The target is an IPExxxVDY family protein from Flavobacteriaceae, or possibly one domain of it: MQAHKMLLDEVEEVDFKLIAIYANLEPYKMAFLLNRFLNLKLMRSRFDVDFNHKDVQAMYALFTYKDLANYRDYYLVSNKFKGKARKILNAGSLFLEEEVRPLEVNLIPQYKKVDFFLKIEENIEDQQVHQLVNLIGRIPQVQAAYKIHVDQLKSKQNLIFE

The starting design is a minibinder of 76 residues: MELTEEDKKILARMDKIMKALRELKKEGKLGDLSNADIHRYAPPAGNYKPSNPEEEKKREAAFELARKLIEKLEKQ

A model of the two together, with the target as the first chain:
């Protein structure tokens, strides 16, 4: 058995659908609106999604809902982490001077402008995904929503939560 | 589709709590709680049940301070 085949099989075993959401909202507001209009029970996970970048440890808000009646799991995750990077302006001086710059890091770099992803696992079909996209797009605070074809993701492993 | 008046009240309460927690952190009144901790504590979390009693105690203390700050501001 080859390592590449094992990694691909592991990722493909987690069959999921993915919806991108454009909304300039705090994560807790996004979760509330999805619960309200999609009849979900998303709640804040005990643990954020952690991702270490070169200069910063990024943390992305995660909300989860296990729908046992329909054999379906929902995950709402932020795609943007806003942190700070420090730059020393006068290296070699006895008097250190630094600049703090805003830094935004995406969970899925391929989709930098997306604010949230709604990941749905298990018992869900394309027609149901289209219905959810339509409902999400009609939420007044949502600018746009669309389905992402997961087989085109380069960073699919970043959406394996636990 | 439109938010109900009850939905608007819930969102306004959530905004007040989050704003209060951020202000308390800025003033150093939340000890060593991070921005991630504050977001994790944000209401409504539904049926979130922390398994760590020390974390739950910190969460409840932060909410108590936030509630007091909100009450103080609303009396002005």
């Amino acid at each position: 058995m080859q390592a590449h085949k094992m990694l691909l099989d592991e990722v493909e075993e987690v069959d999921f659908k993915l919806i991108a959401i454009y909304a300039n909202l705090e994560p807790y507001k996004m979760a509330f609106l999805l619960n309200r209009f999609l009849n979900l029970k998303l709640m804040r996970s005990r643990f954020d999604v952690d991702f270490n970048h070169k200069d910063v440890q990024a943390m992305y808000a995660l909300f989860t809902y296990k729908d046992l009646a329909n054999y379906r799991d929902y995950y709402l995750v932020s795609n943007k982490f806003k942190g700070k990077a420090r730059k020393i302006l006068n290296a070699g001086s006895l008097f250190l001077e630094e600049e703090v710059r805003p830094l935004e890091v995406n969970l899925i770099p391929q989709y930098k402008k997306v604010d949230f992803f709604l990941k749905i696992e298990e018992n869900i079909e394309d027609q149901q995904v289209h219905q959810l996209v339509n409902l999400i797009g009609r939420i007044p605070q949502v600018q746009a929503a669309y389905k992402i074809h997961v087989d085109q993701l380069k960073s699919k492993q970043n959406l394996i939560f636990e | 589709m439109e938010l109900t008046e009850e939905d608007k009240k819930i969102l306004a309460r959530m905004d007040k709590i989050m704003k209060a927690l951020r202000e308390l952190k800025k003033e150093g009144k939340l000890g060593d709680l991070s921005n991630a901790d504050i977001h994790r504590y944000a209401p409504p979390a539904g049926n979130y049940k922390p398994s760590n009693p020390e974390e739950e105690k910190k969460r409840e203390a932060a909410f108590e301070l936030a509630r007091k700050l909100i009450e103080k501001l609303e009396k002005q």

Every structure and outcome here is computed, and none rests on a binding measurement. The binder's first helix lies against target Y28, K29, F32 and R36, and its N-terminus reaches target F37. Its second helix and the following loop meet target R44 and R46. Replacements are always in the binder, and each design is compared with the parent sequence, the best one so far.

What does P50I do in the loop after helix 2? Predicted binding is about the same, so the parent sequence stays. Neither proline nor isoleucine touches the target steadily, which suggests that extra hydrophobic surface has nothing to cover here.

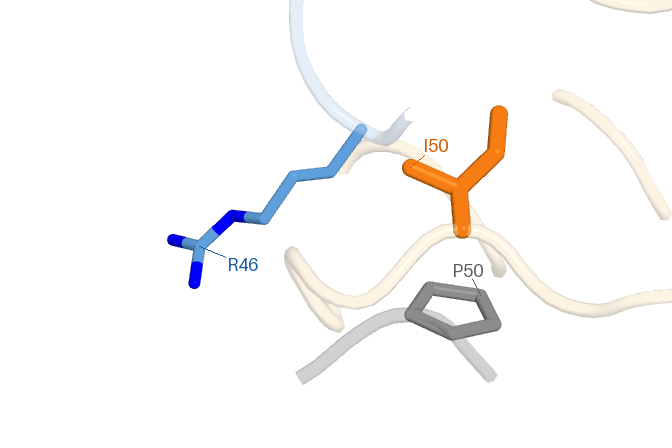
P50I is shown near target R46, with the old side chain gray, the new one orange and target residues blue. Each close-up shows one of several predicted models, with close polar atoms joined by dashes; the discussion ignores those that don't recur across predictions.

How does Y48W, in the same loop, compare? Predicted affinity is essentially unchanged, and tyrosine is kept. Binder Y48 rests against target R46 and hydrogen-bonds to it, whereas tryptophan lacks the hydroxyl and lies against target M43. One contact may offset the other.

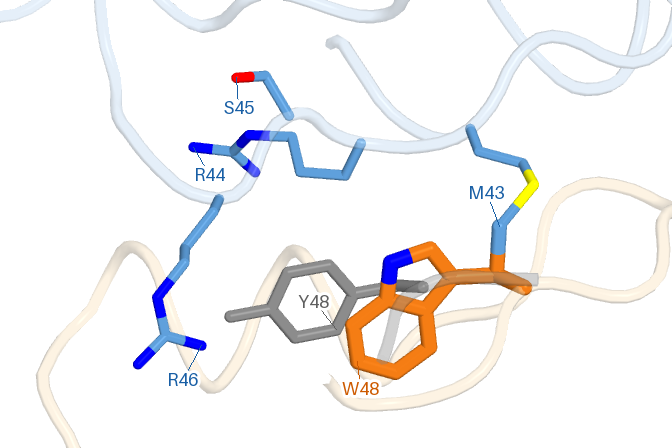
Y48W is shown with target M43, R44, S45 and R46.

What follows from D7E/L11E/N47V? The design is predicted to bind worse and is dropped. It cannot be placed reliably on the target, so its contacts are unknown. Binder D7 formed a salt bridge with target R36, L11 lay against target K29 and F32, and N47 grazed target M43. Putting a charge where leucine covered an aromatic ring is a plausible cost, but no replacement is isolated.

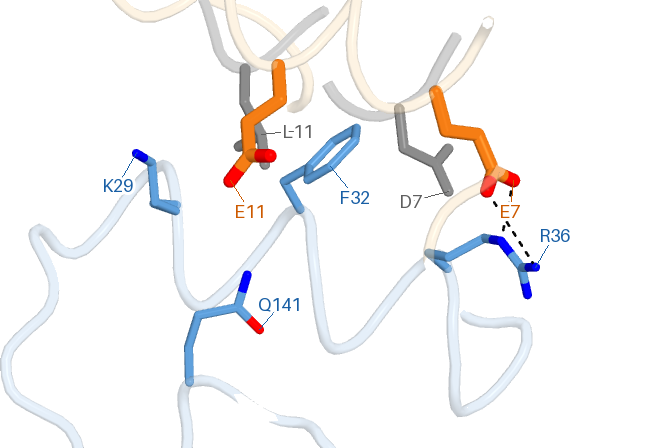
L11E and D7E are shown with target K29, F32, R36 and Q141.

How does A42D/N47E/E55A fare? Predicted binding is weaker, and the parent sequence stands. Neither new carboxylate finds a steady partner, while alanine in helix 3 removes the salt bridge to target R46. Binder R40 and Y48 also lose their hydrogen bonds to that arginine, so a looser hold on it may explain the result.

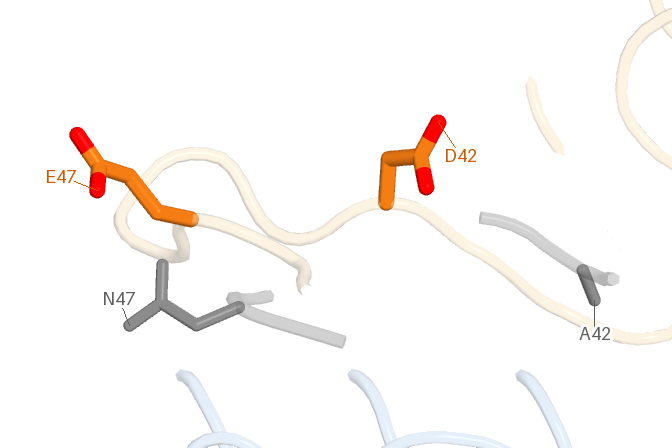
A42D and N47E are shown with the old binder laid onto the new pose.

What is the effect of N47L? Predicted affinity increases, and this becomes the parent sequence. Where asparagine only brushed target M43, the loop now makes a backbone-to-backbone hydrogen bond with target R44. Leucine's side chain cannot supply that bond, so it probably helps seat the loop. Binder P43 gains contact with target Y28, and binder R40 forms a salt bridge with target D48. These gains apparently outweigh R40's approach to the positive target R44 and some lost contact with target R46.

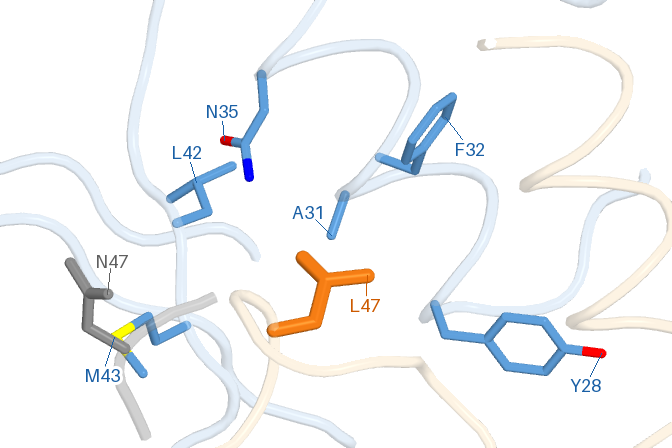
N47L is shown with target Y28, A31, F32 and M43, the old binder laid onto the new pose.

What happens with F63E in helix 3? The design is inferior by the score and is set aside. Neither side chain has a steady target contact, yet binder R40 loses its bonds to target D48 and the S45 backbone. The effect seems indirect, perhaps because phenylalanine supports the binder's own fold.

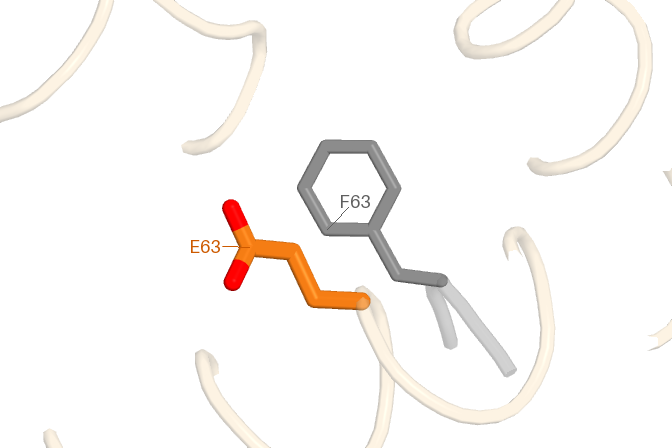
F63E is shown with no target residue close enough to draw.

How does I10E in helix 1 affect the design? Predicted affinity decreases, so isoleucine stays. Both residues touch target F32, but a branched hydrocarbon probably suits that ring better than a carboxylate, which is costly to remove from water.

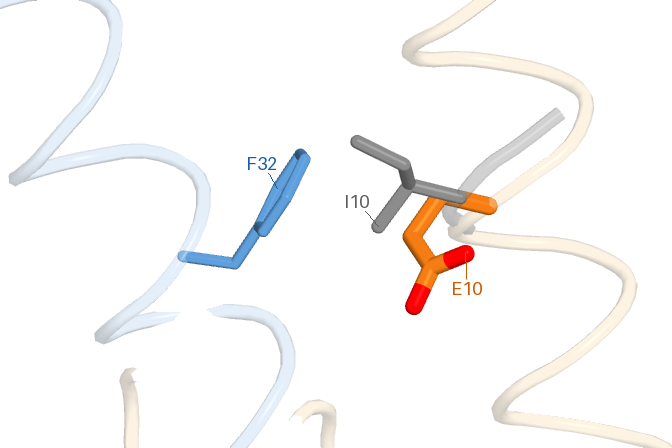
I10E is shown beside target F32.

What comes of D15L, further along that helix? Predicted binding is far weaker, and the replacement is rejected. Leucine cannot continue aspartate's salt bridge with target K29, and no dependable bound arrangement emerges. The charge pair may help position the helix.

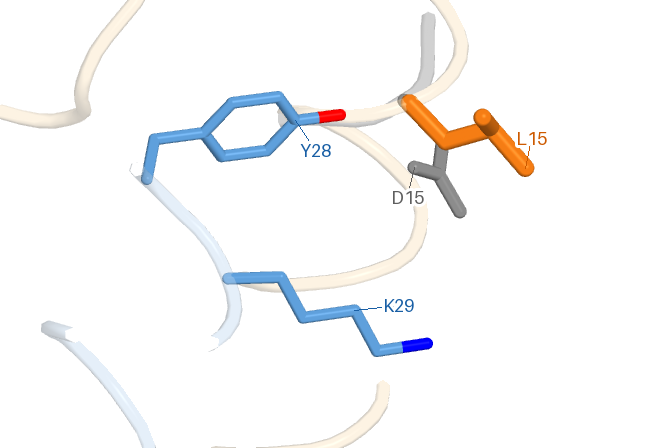
D15L is shown with target Y28 and K29.

Where does D7E/I10E/K72E stand? It is expected to be a weaker binder and is not kept. Binder E7 preserves the salt bridge with target R36, and position 72 has no steady target contact either way. Glutamate again meets target F32 at position 10, a likely contributor because I10E is unfavorable alone.

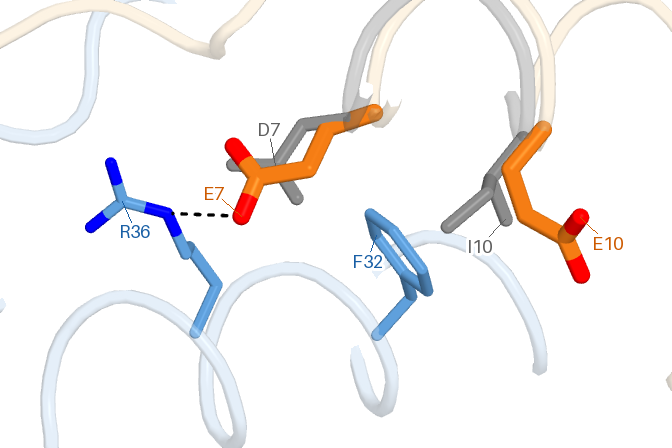
D7E and I10E are shown with target F32 and R36.

What does L3I/T4Q/Y48Q bring? Predicted affinity decreases, leaving the parent sequence in place. Binder position 3 keeps target F37 but trades target L33 for P140 and Q141, and position 4 loses a faint touch on target R36. Glutamine at 48 gives up tyrosine's contact with target R44. Although binder E55 pairs with target R46, binder R40 loses its bonds to target S45 and D48. The cost cannot be assigned to one replacement.

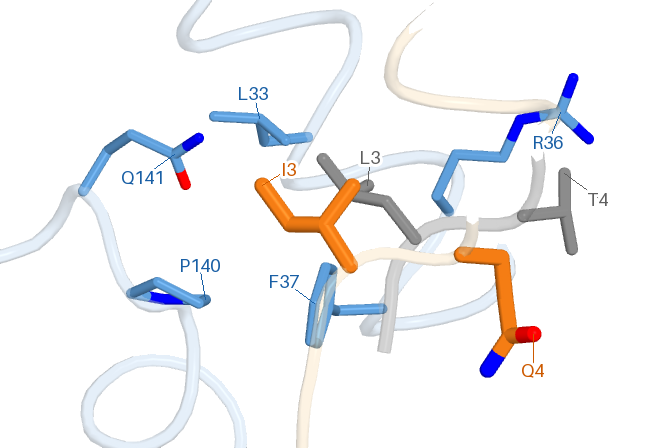
L3I and T4Q are shown with target L33, R36, F37, P140 and Q141.

How does helix 1 respond to I10A/L11F/D15P? The design is predicted to bind far worse and is discarded. Its position on the target is uncertain. Both aliphatic residues lay against target F32, and now one shrinks while the other grows. Proline removes the salt bridge to target K29 and tends to break helices, so several causes are possible.

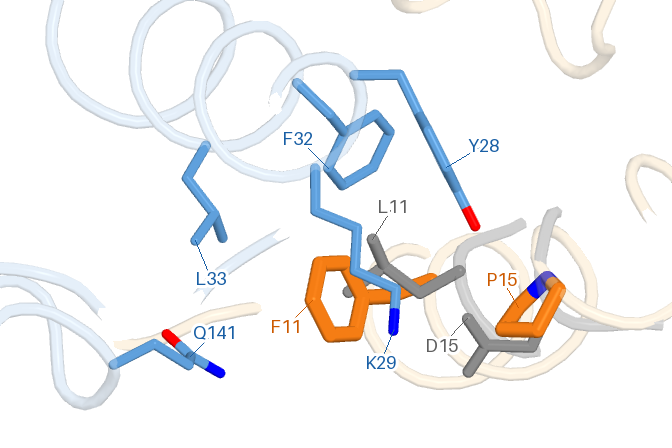
L11F and D15P are shown with target Y28, K29, F32 and L33.

What results from A12D/P43L/L73E? Predicted binding is far stronger, and all three replacements enter the parent sequence. In the loop, binder P43 touched target Y28, while leucine reaches both Y28 and target R44. Binder R40 and S51 also gain contacts with target R46. Positions 12 and 73 have no steady target contact, making leucine the most visible explanation, though its share is not isolated.

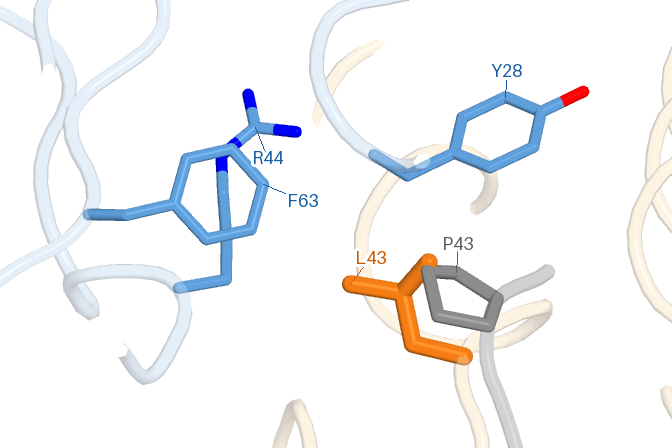
P43L is shown with target Y28, R44 and F63.

How does M18R/R22E/L47M compare? It is inferior by the score and is not carried forward. Arginine at 18 still touches target Y28. Methionine at 47 retains target A31 and the backbone bond to target R44, and adds target F32. Reversing the charge at 22 removes the salt bridge with target E26, the clearest loss, although any of the three could contribute.

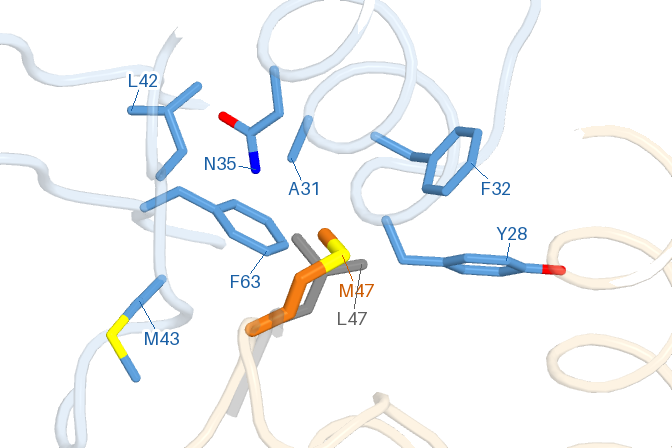
L47M is shown with target Y28, A31, F32 and M43.

What does L43F do? Predicted affinity decreases sharply, so leucine remains. Phenylalanine keeps target Y28 and reaches target A31 and F63, but leaves target R44, while binder R40 loses its bond to the target S45 backbone. The larger, rigid ring may fit this space less well despite its new contacts.

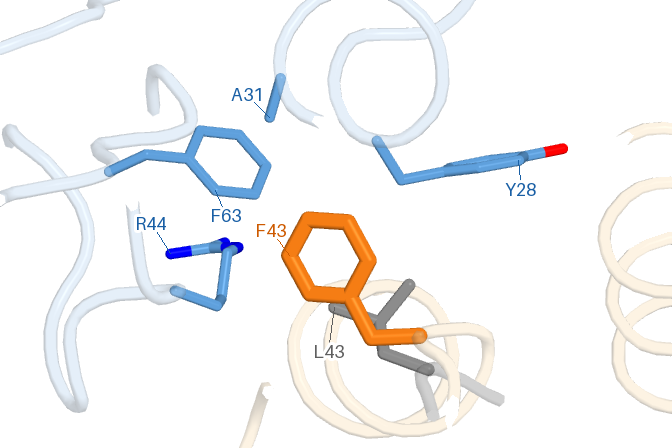
L43F is shown with target Y28, A31, R44 and F63.

How does E2R/I10V/L47H fare? It is expected to be a much weaker binder and is dropped. Position 2 stays peripheral, and valine still meets target F32. Histidine loses leucine's contact with target A31 and the backbone bond to target R44, while binder R40 loses its bonds to the target S45 and R46 backbone. An unseated loop is a reasonable inference, though histidine is not tested alone.

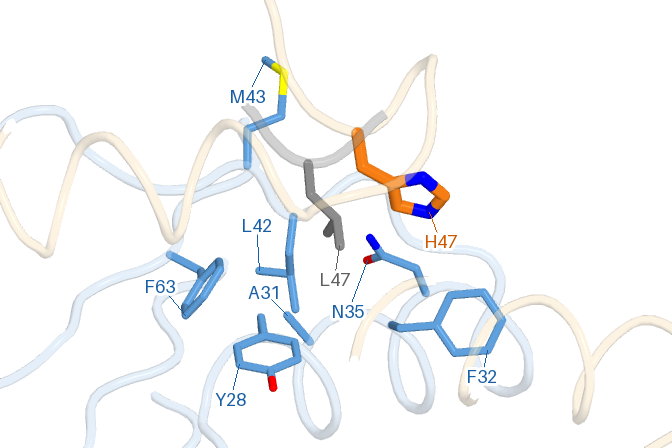
L47H is shown with target A31, N35, L42 and M43.

What is the effect of A42G at the end of helix 2? The design is predicted to bind better and becomes the parent sequence. Neither residue touches the target steadily, and the only gain is added contact between binder D15 and target K29. The contacts do not readily explain this, though glycine may ease the turn into the loop.

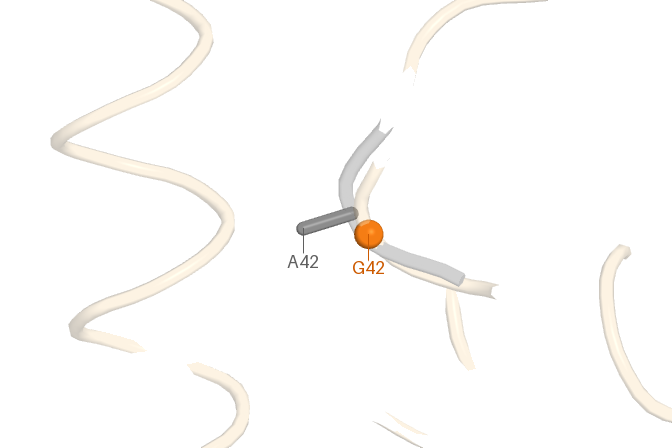
A42G is shown with no target residue near enough to draw.

What happens with E2Q near the N-terminus? Predicted binding hardly changes, and glutamate is retained. Both residues merely skim target F37, so this charge seems to matter little.

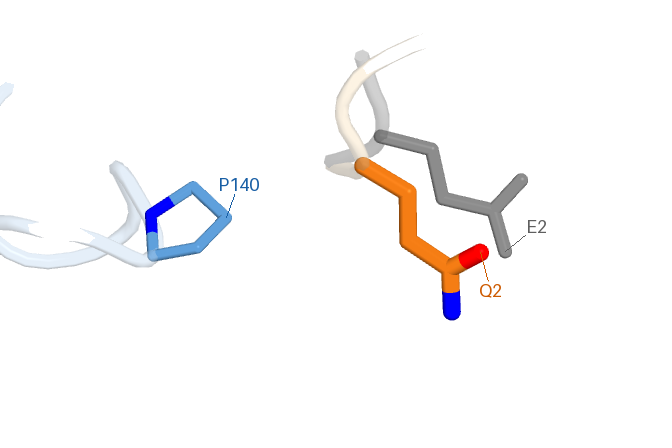
E2Q is shown near target P140.

What follows from M1V/L11Y/L47P? Predicted binding is far weaker, and the parent sequence stands. The binder shifts on the target. Valine keeps target F37 but loses methionine's reach to target L135, R138 and I139, while tyrosine keeps target K29 and F32 and adds L33. Proline, which has no backbone NH, loses target A31 and the hydrogen bond with target R44. The separate effects cannot be untangled.

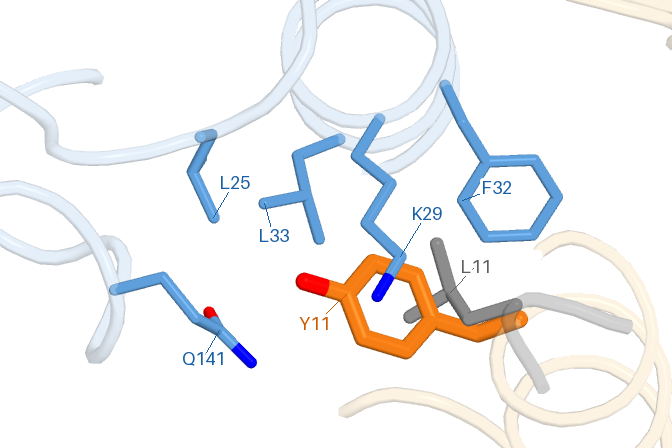
L11Y is shown with target L25, K29, F32, L33 and Q141.

The best design overall carries A12D/A42G/P43L/N47L/L73E and is predicted to bind far better than the start, with a confidently modelled interface: MELTEEDKKILDRMDKIMKALRELKKEGKLGDLSNADIHRYGLPAGLYKPSNPEEEKKREAAFELARKLIEKEEKQ

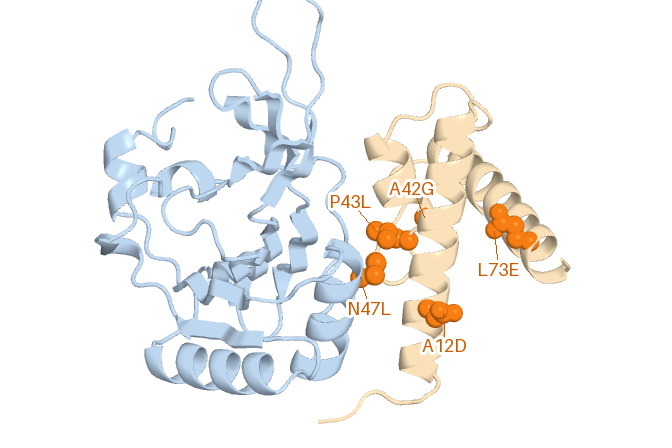
The final complex is shown with the target pale blue, the binder pale orange and side chains that differ from the start as orange spheres.

The predictions favor a first helix that covers target Y28 and F32 with nonpolar side chains, here binder I10, L11, M14 and M18. Complementary charges border this face: binder D7, D15 and R22 pair with target R36, K29 and E26 respectively, with the clearest evidence for D15. Binder M1 and L3 extend the hydrophobic contact to target F37.

In the loop, the predictions favor leucine at 43, against target Y28, R44 and F63, and at 47, against target A31 with a backbone bond to target R44. They also favor glycine at 42 and phenylalanine at binder position 63, apparently indirectly. Binder R40 holds target D48 and the S45 and R46 backbone, and several designs with weaker predicted binding loosen that grip. Replacements to avoid include glutamate at 10 or 63, leucine at 15 and phenylalanine at 43. Proline at 15 or 47, histidine at 47 and charge reversal at 22 are also suspect, although they are tested only in combination.